Replacements in an antibody Fv modelled against a DUF4258 protein

The target is a bacterial DUF4258 domain-containing protein: MSDKAEPLHTIRALIEQKRYRIRIHAVQHMIKEGFTEDDIVSVMQSGRILENYHEEARCLILGYVTTAASSPTPLHVLCDHSNKDAVDIVTPYIPQKPWWRTETKRGRIQ

The starting Fv, with heavy (HC) and light (LC) chains each numbered sequentially: VH: EVKLEESGGGLVQPGGSMKLSCAASGFTENLPFIDWVRQSPEKGLEWVAEIVSAPFGYATNYAESVKGRFTISRDDSRSVVYLQMNNLKPEDTGIYYCTGAQLFYWGQGTTLTVSS VL: DIVLTQSPASLAVSLGQRATISCRASESSSSGSSTTVNWFQQKAGQPPKFLIYANSKLLSGVPARFSGSGSGTDFSLIIHPVEEDDTAVYFCQQTYELPLTFGGGTKLEIK

Every structure and outcome here comes from a predictive model, and none was measured.

HC F33, in CDR-H1, rests on the target's strand residues R48, L50 and L62. What does HC F33K do?

Prediction: The mutant is disfavored by the calculation, and the starting design remains the reference. No reliable pose emerges. Lysine probably suits the site poorly because it brings positive charge to two leucines and an arginine.

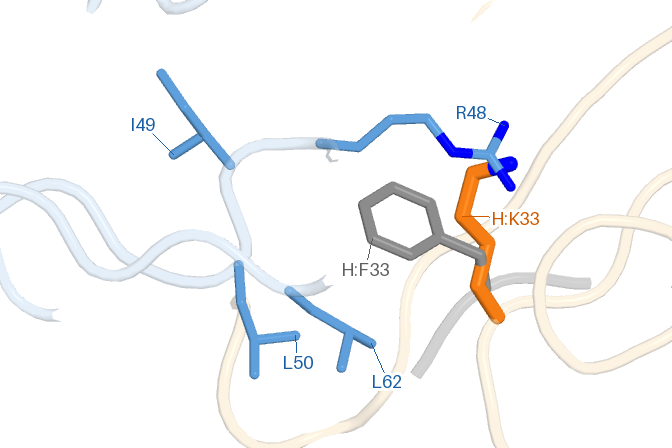
HC F33K, overlaid on the reference pose near target R48, L50 and L62, with the old side chain gray, the new one orange and target residues blue. These views use one predicted model apiece and draw its polar contacts as dashes; some don't hold up in repeat predictions, and the text doesn't count them.

HC F104, in CDR-H3, lies against P72 in a target loop. How does HC F104W fare?

Prediction: It is far more likely to bind, by the model, and becomes the reference. Tryptophan keeps target P72 and also reaches Y64, V65 and S71. Its larger ring apparently covers surface that phenylalanine left unused.

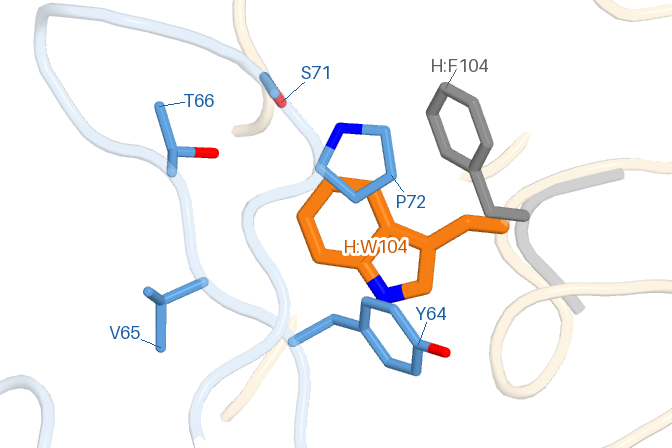
HC F104W with target Y64, V65, S71 and P72.

In CDR-L2, LC L58 grazes target T66, and LC S60 grazes T66 and S71. What follows from LC L58F with LC S60R?

Prediction: The pair is predicted to be deleterious and is dropped. The phenylalanine still only brushes target T66, while the arginine settles against S70. These contacts do not explain the decline.

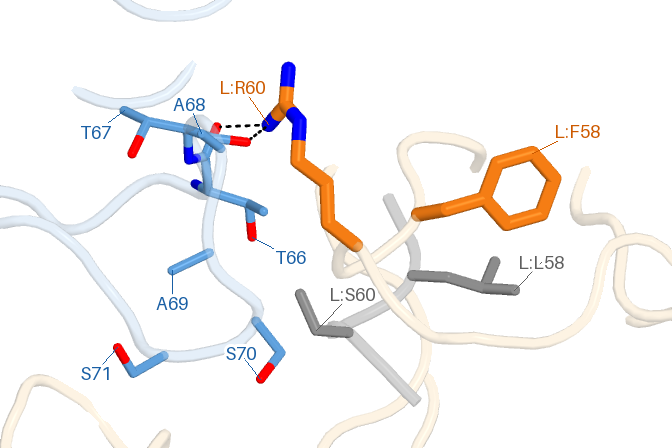
LC L58F and LC S60R beside the target stretch from T66 to S71.

HC E50, in CDR-H2, forms a salt bridge with target R48 in the starting design, though it only skims that residue in the reference. What is the effect of HC E50K?

Prediction: The calculation strongly disfavors it and finds no dependable pose, so the glutamate stays. Reversing the charge probably turns attraction to target R48 into repulsion.

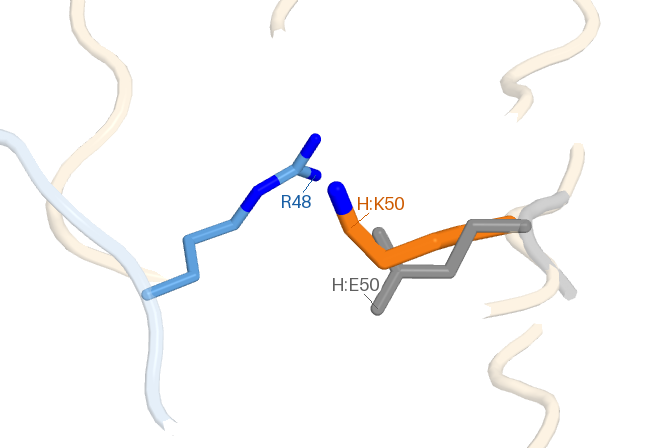
HC E50K, overlaid on the reference pose near target R48.

LC S60 sits lightly against target T66 and S71. LC Y96, in CDR-L3, leans on the target's helical R12 and hydrogen-bonds to it through its own backbone. What happens with LC S60N and LC Y96F?

Prediction: Together they are predicted to be neutral, and neither is kept. The asparagine meets target T66 and hydrogen-bonds to the backbone of T67 and A69. The phenylalanine retains the R12 contacts, which need no hydroxyl, and adds H9. The extra contacts bring no net gain, perhaps because exposed polar groups are already well served by water.

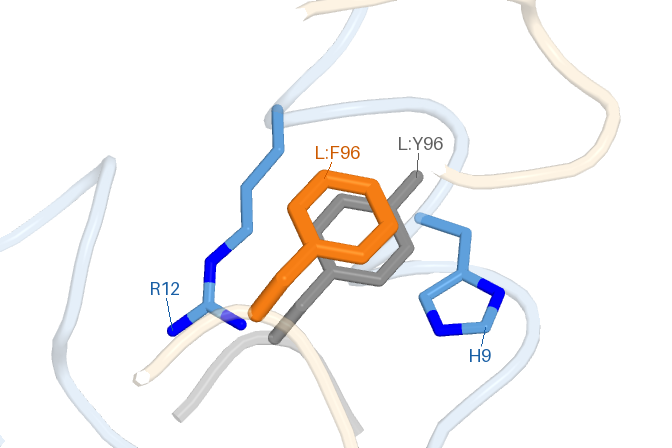
LC Y96F with target H9 and R12.

LC S30, in CDR-L1, hydrogen-bonds to the target's helical H9. Does LC S30R change anything?

Prediction: The mutant is about as likely to bind as the reference, by the model, and is set aside. Arginine lies against target H9 without the hydrogen bond, plausibly trading one modest interaction for another.

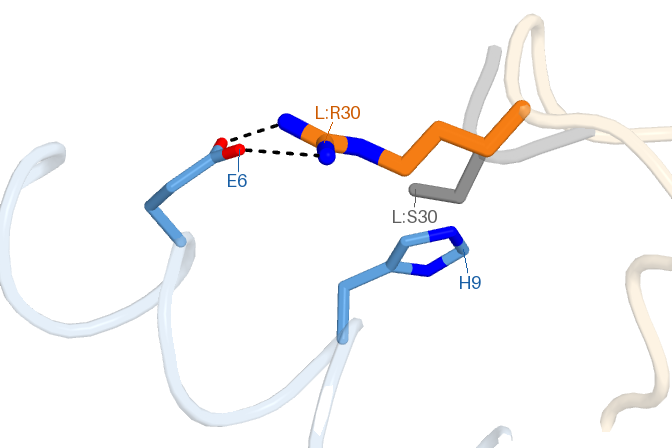
LC S30R with target E6 and H9.

In CDR-L3, LC T95 touches target S46 and hydrogen-bonds to its backbone, while its own backbone bonds to target R12. LC L100 just reaches target R48. What comes of LC T95Q with LC L100P?

Prediction: This mutant is favored by the calculation and becomes the reference. Glutamine makes the same contacts as threonine, and proline remains marginal to target R48. Proline might stiffen the loop, but the contacts show no cause, and neither replacement can be credited alone.

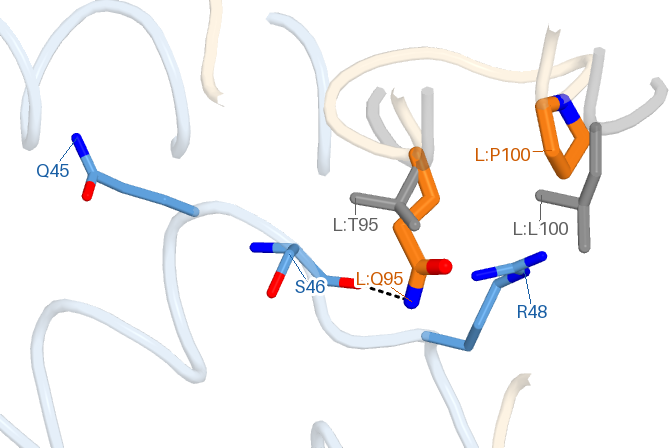
LC T95Q and LC L100P with target Q45, S46 and R48.

HC I34 (CDR-H1) has no lasting target contact, HC P55 (CDR-H2) brushes target E51 and E103, and LC E97 (CDR-L3) brushes target H9. How do HC I34M, HC P55Q and LC E97Y fare together?

Prediction: The set is predicted to be neutral, leaving the reference unchanged. The pose shifts and HC Q102 picks up target R48, but none of the new residues holds a steady contact. These positions seem peripheral.

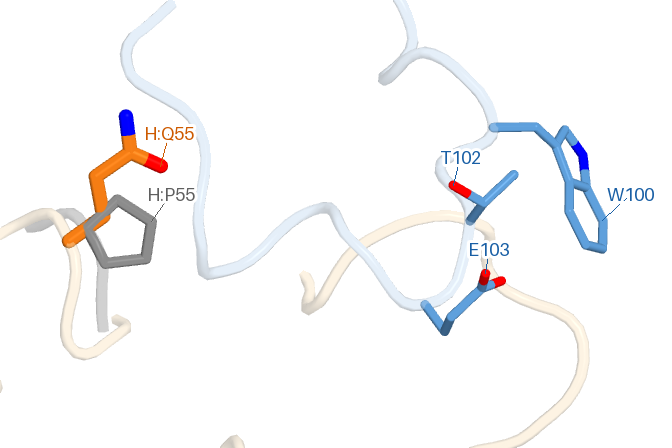
HC P55Q with target W100, T102 and E103.

HC P32, in CDR-H1, sits on target L62. LC S34, in CDR-L1, touches and hydrogen-bonds to the target's helical E16. What do HC P32L and LC S34Y do?

Prediction: The model makes this mutant less likely to bind, and it is discarded. Leucine touches target L62 and H76, while tyrosine meets E16 without a hydrogen bond. The pose moves, and LC Q95 loses its backbone bond to target R12. The added bulk may unsettle the fit, though this pair alone cannot show which replacement is responsible.

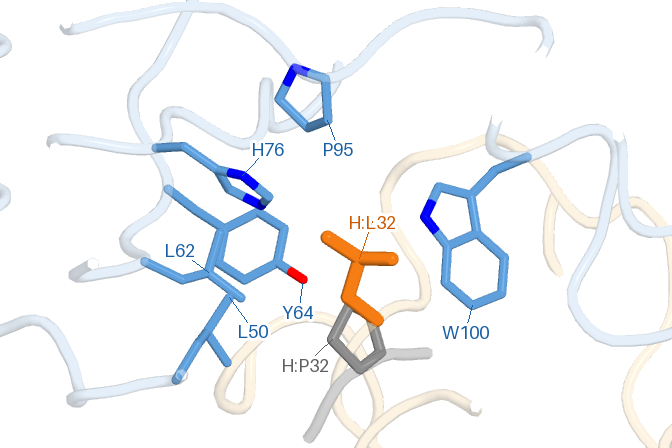
HC P32L with target L50, L62, Y64 and H76.

The framework residue LC Y53 covers target V65 and T66 and hydrogen-bonds to the T66 backbone. What about LC Y53L?

Prediction: A deleterious effect is predicted, so tyrosine stays. Leucine only grazes target S42, Y64, V65 and T66. It lacks the ring and hydroxyl, and new loop contacts from LC L59 and LC S60 apparently fail to compensate.

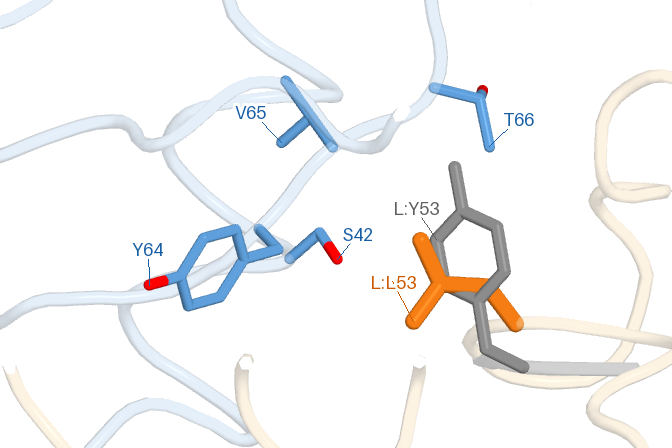
LC Y53L with target S42, Y64, V65 and T66.

HC F33 spans target R48, L50 and L62. LC Y96 now rests on target R12 and Q45, with hydrogen bonding to R12. What results from HC F33L with LC Y96S?

Prediction: The calculation neither favors nor disfavors the pair, which is not kept. In a shifted pose, leucine retains target R48 and bonds to Y64 through its backbone, while serine preserves the backbone bond to R12. Neighboring HC residues lose contacts with target L50 and L62 but gain others with R48, L50 and Y64, so the changes may cancel.

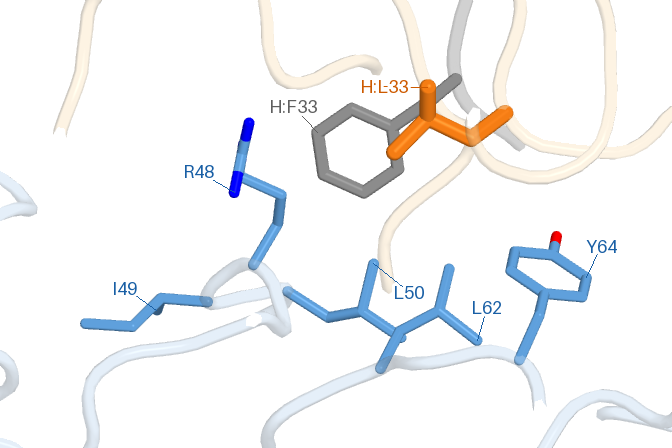
HC F33L with target R48, L50, L62 and Y64.

HC F56, in CDR-H2, lies on target L50 and E51. LC S34 bonds to target E16, and LC Y96 contacts R12 and Q45. What is the outcome of HC F56Y, LC S34Y and LC Y96S?

Prediction: The combination is predicted to be beneficial and becomes the reference. HC Y56 keeps the same partners. LC Y34 lies along the target helix at H9, R12, A13 and E16, hydrogen-bonding to H9. LC S96 keeps its backbone bond to target R12 and bonds to the Q45 backbone. LC Y34 reached only E16 in its earlier mutant, so the smaller residue at LC 96 may make room for it, although no replacement is isolated here.

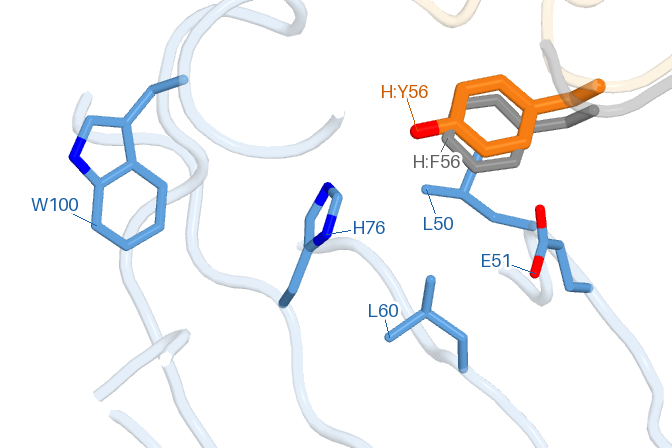
HC F56Y with target L50, E51, L60 and H76.

HC F33 contacts target R48, L50 and L62. LC K57, in CDR-L2, forms a salt bridge and a hydrogen bond with target D38, and LC S96 bonds to target R12 and Q45. How does the model treat HC F33L, LC K57R and LC S96G?

Prediction: The mutant is much less likely to bind, by the model, and is dropped. Leucine has no stable contact, arginine switches its salt bridge to target D39, and glycine loses the Q45 bond. HC W104 also lets go of target S71, and LC Y34 loses its H9 bond. Since HC F33L appeared in a neutral mutant, the damage may depend on the other replacements or the changed reference.

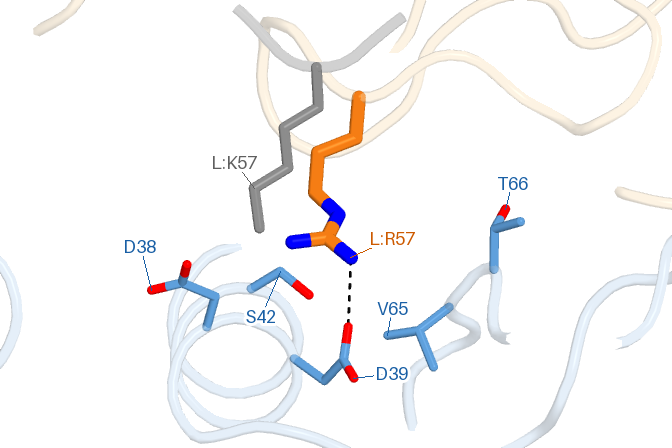
LC K57R with target D38, D39 and S42.

HC P32 still rests on target L62. What does HC P32L do by itself?

Prediction: It is strongly disfavored by the calculation, and proline stays. Leucine still touches target L62, yet LC Y34, on the other chain, loses its H9 bond and its R12 contact. Proline may hold CDR-H1 in a shape that lets both chains seat together.

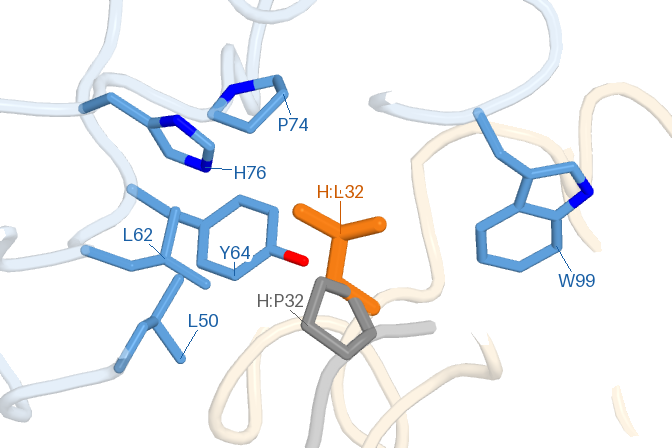
HC P32L with target L50, L62, Y64 and H76.

With HC P32 on target L62 and HC P55 at the fringe of target E51, what happens when HC P32L joins HC P55Q?

Prediction: The pair is predicted to be highly deleterious and is not adopted. Leucine keeps target L62 and adds a backbone bond to Y64, while glutamine reaches I109. The pose shifts, however: HC Y56 gives up target E51 while bonding to H76, HC W104 loses S71, and LC Y34 again loses its H9 bond. Every mutant carrying HC P32L is disfavored, consistent with a shaping role for proline.

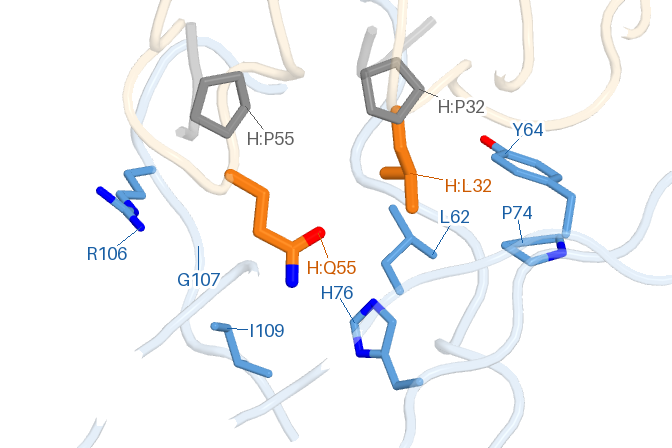
HC P32L and HC P55Q with target L62, Y64, H76 and I109.

The best design overall carries HC F56Y and F104W with LC S34Y, T95Q, Y96S and L100P. It has a confidently modelled interface and is predicted to be far more likely to bind than the starting Fv.

Its sequence is: VH: EVKLEESGGGLVQPGGSMKLSCAASGFTENLPFIDWVRQSPEKGLEWVAEIVSAPYGYATNYAESVKGRFTISRDDSRSVVYLQMNNLKPEDTGIYYCTGAQLWYWGQGTTLTVSS VL: DIVLTQSPASLAVSLGQRATISCRASESSSSGSYTTVNWFQQKAGQPPKFLIYANSKLLSGVPARFSGSGSGTDFSLIIHPVEEDDTAVYFCQQQSELPPTFGGGTKLEIK

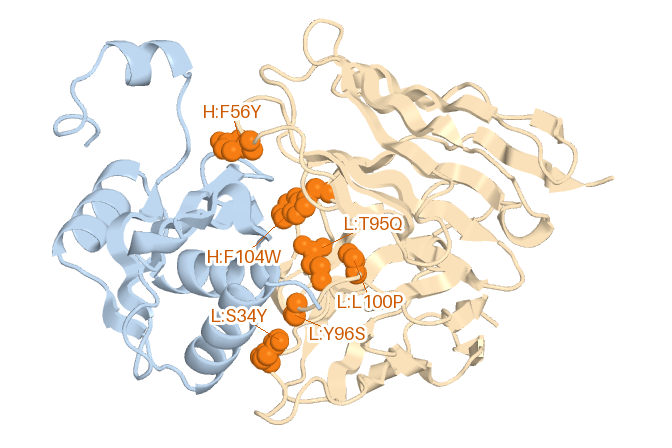
The final complex, with the target pale blue, the binder pale orange and side chains that differ from the start as orange spheres.

The predictions favor aromatic cover on this target: tryptophan at HC 104 over target Y64, V65, S71 and P72, phenylalanine at HC 33 over R48, L50 and L62, and tyrosine at LC 53 on V65 and T66. They also favor proline at HC 32 against target L62 and glutamate at HC 50 facing R48. With less certainty, since these positions changed only in groups, they favor tyrosine at HC 56 on target L50 and E51, lysine at LC 57 facing D38, LC Y34 along the H9 to E16 helix together with LC S96, and LC Q95 together with LC P100. They argue against positive charge near target R48, leucine at HC 32 or LC 53, and counting on extra contacts at the rim to improve a design.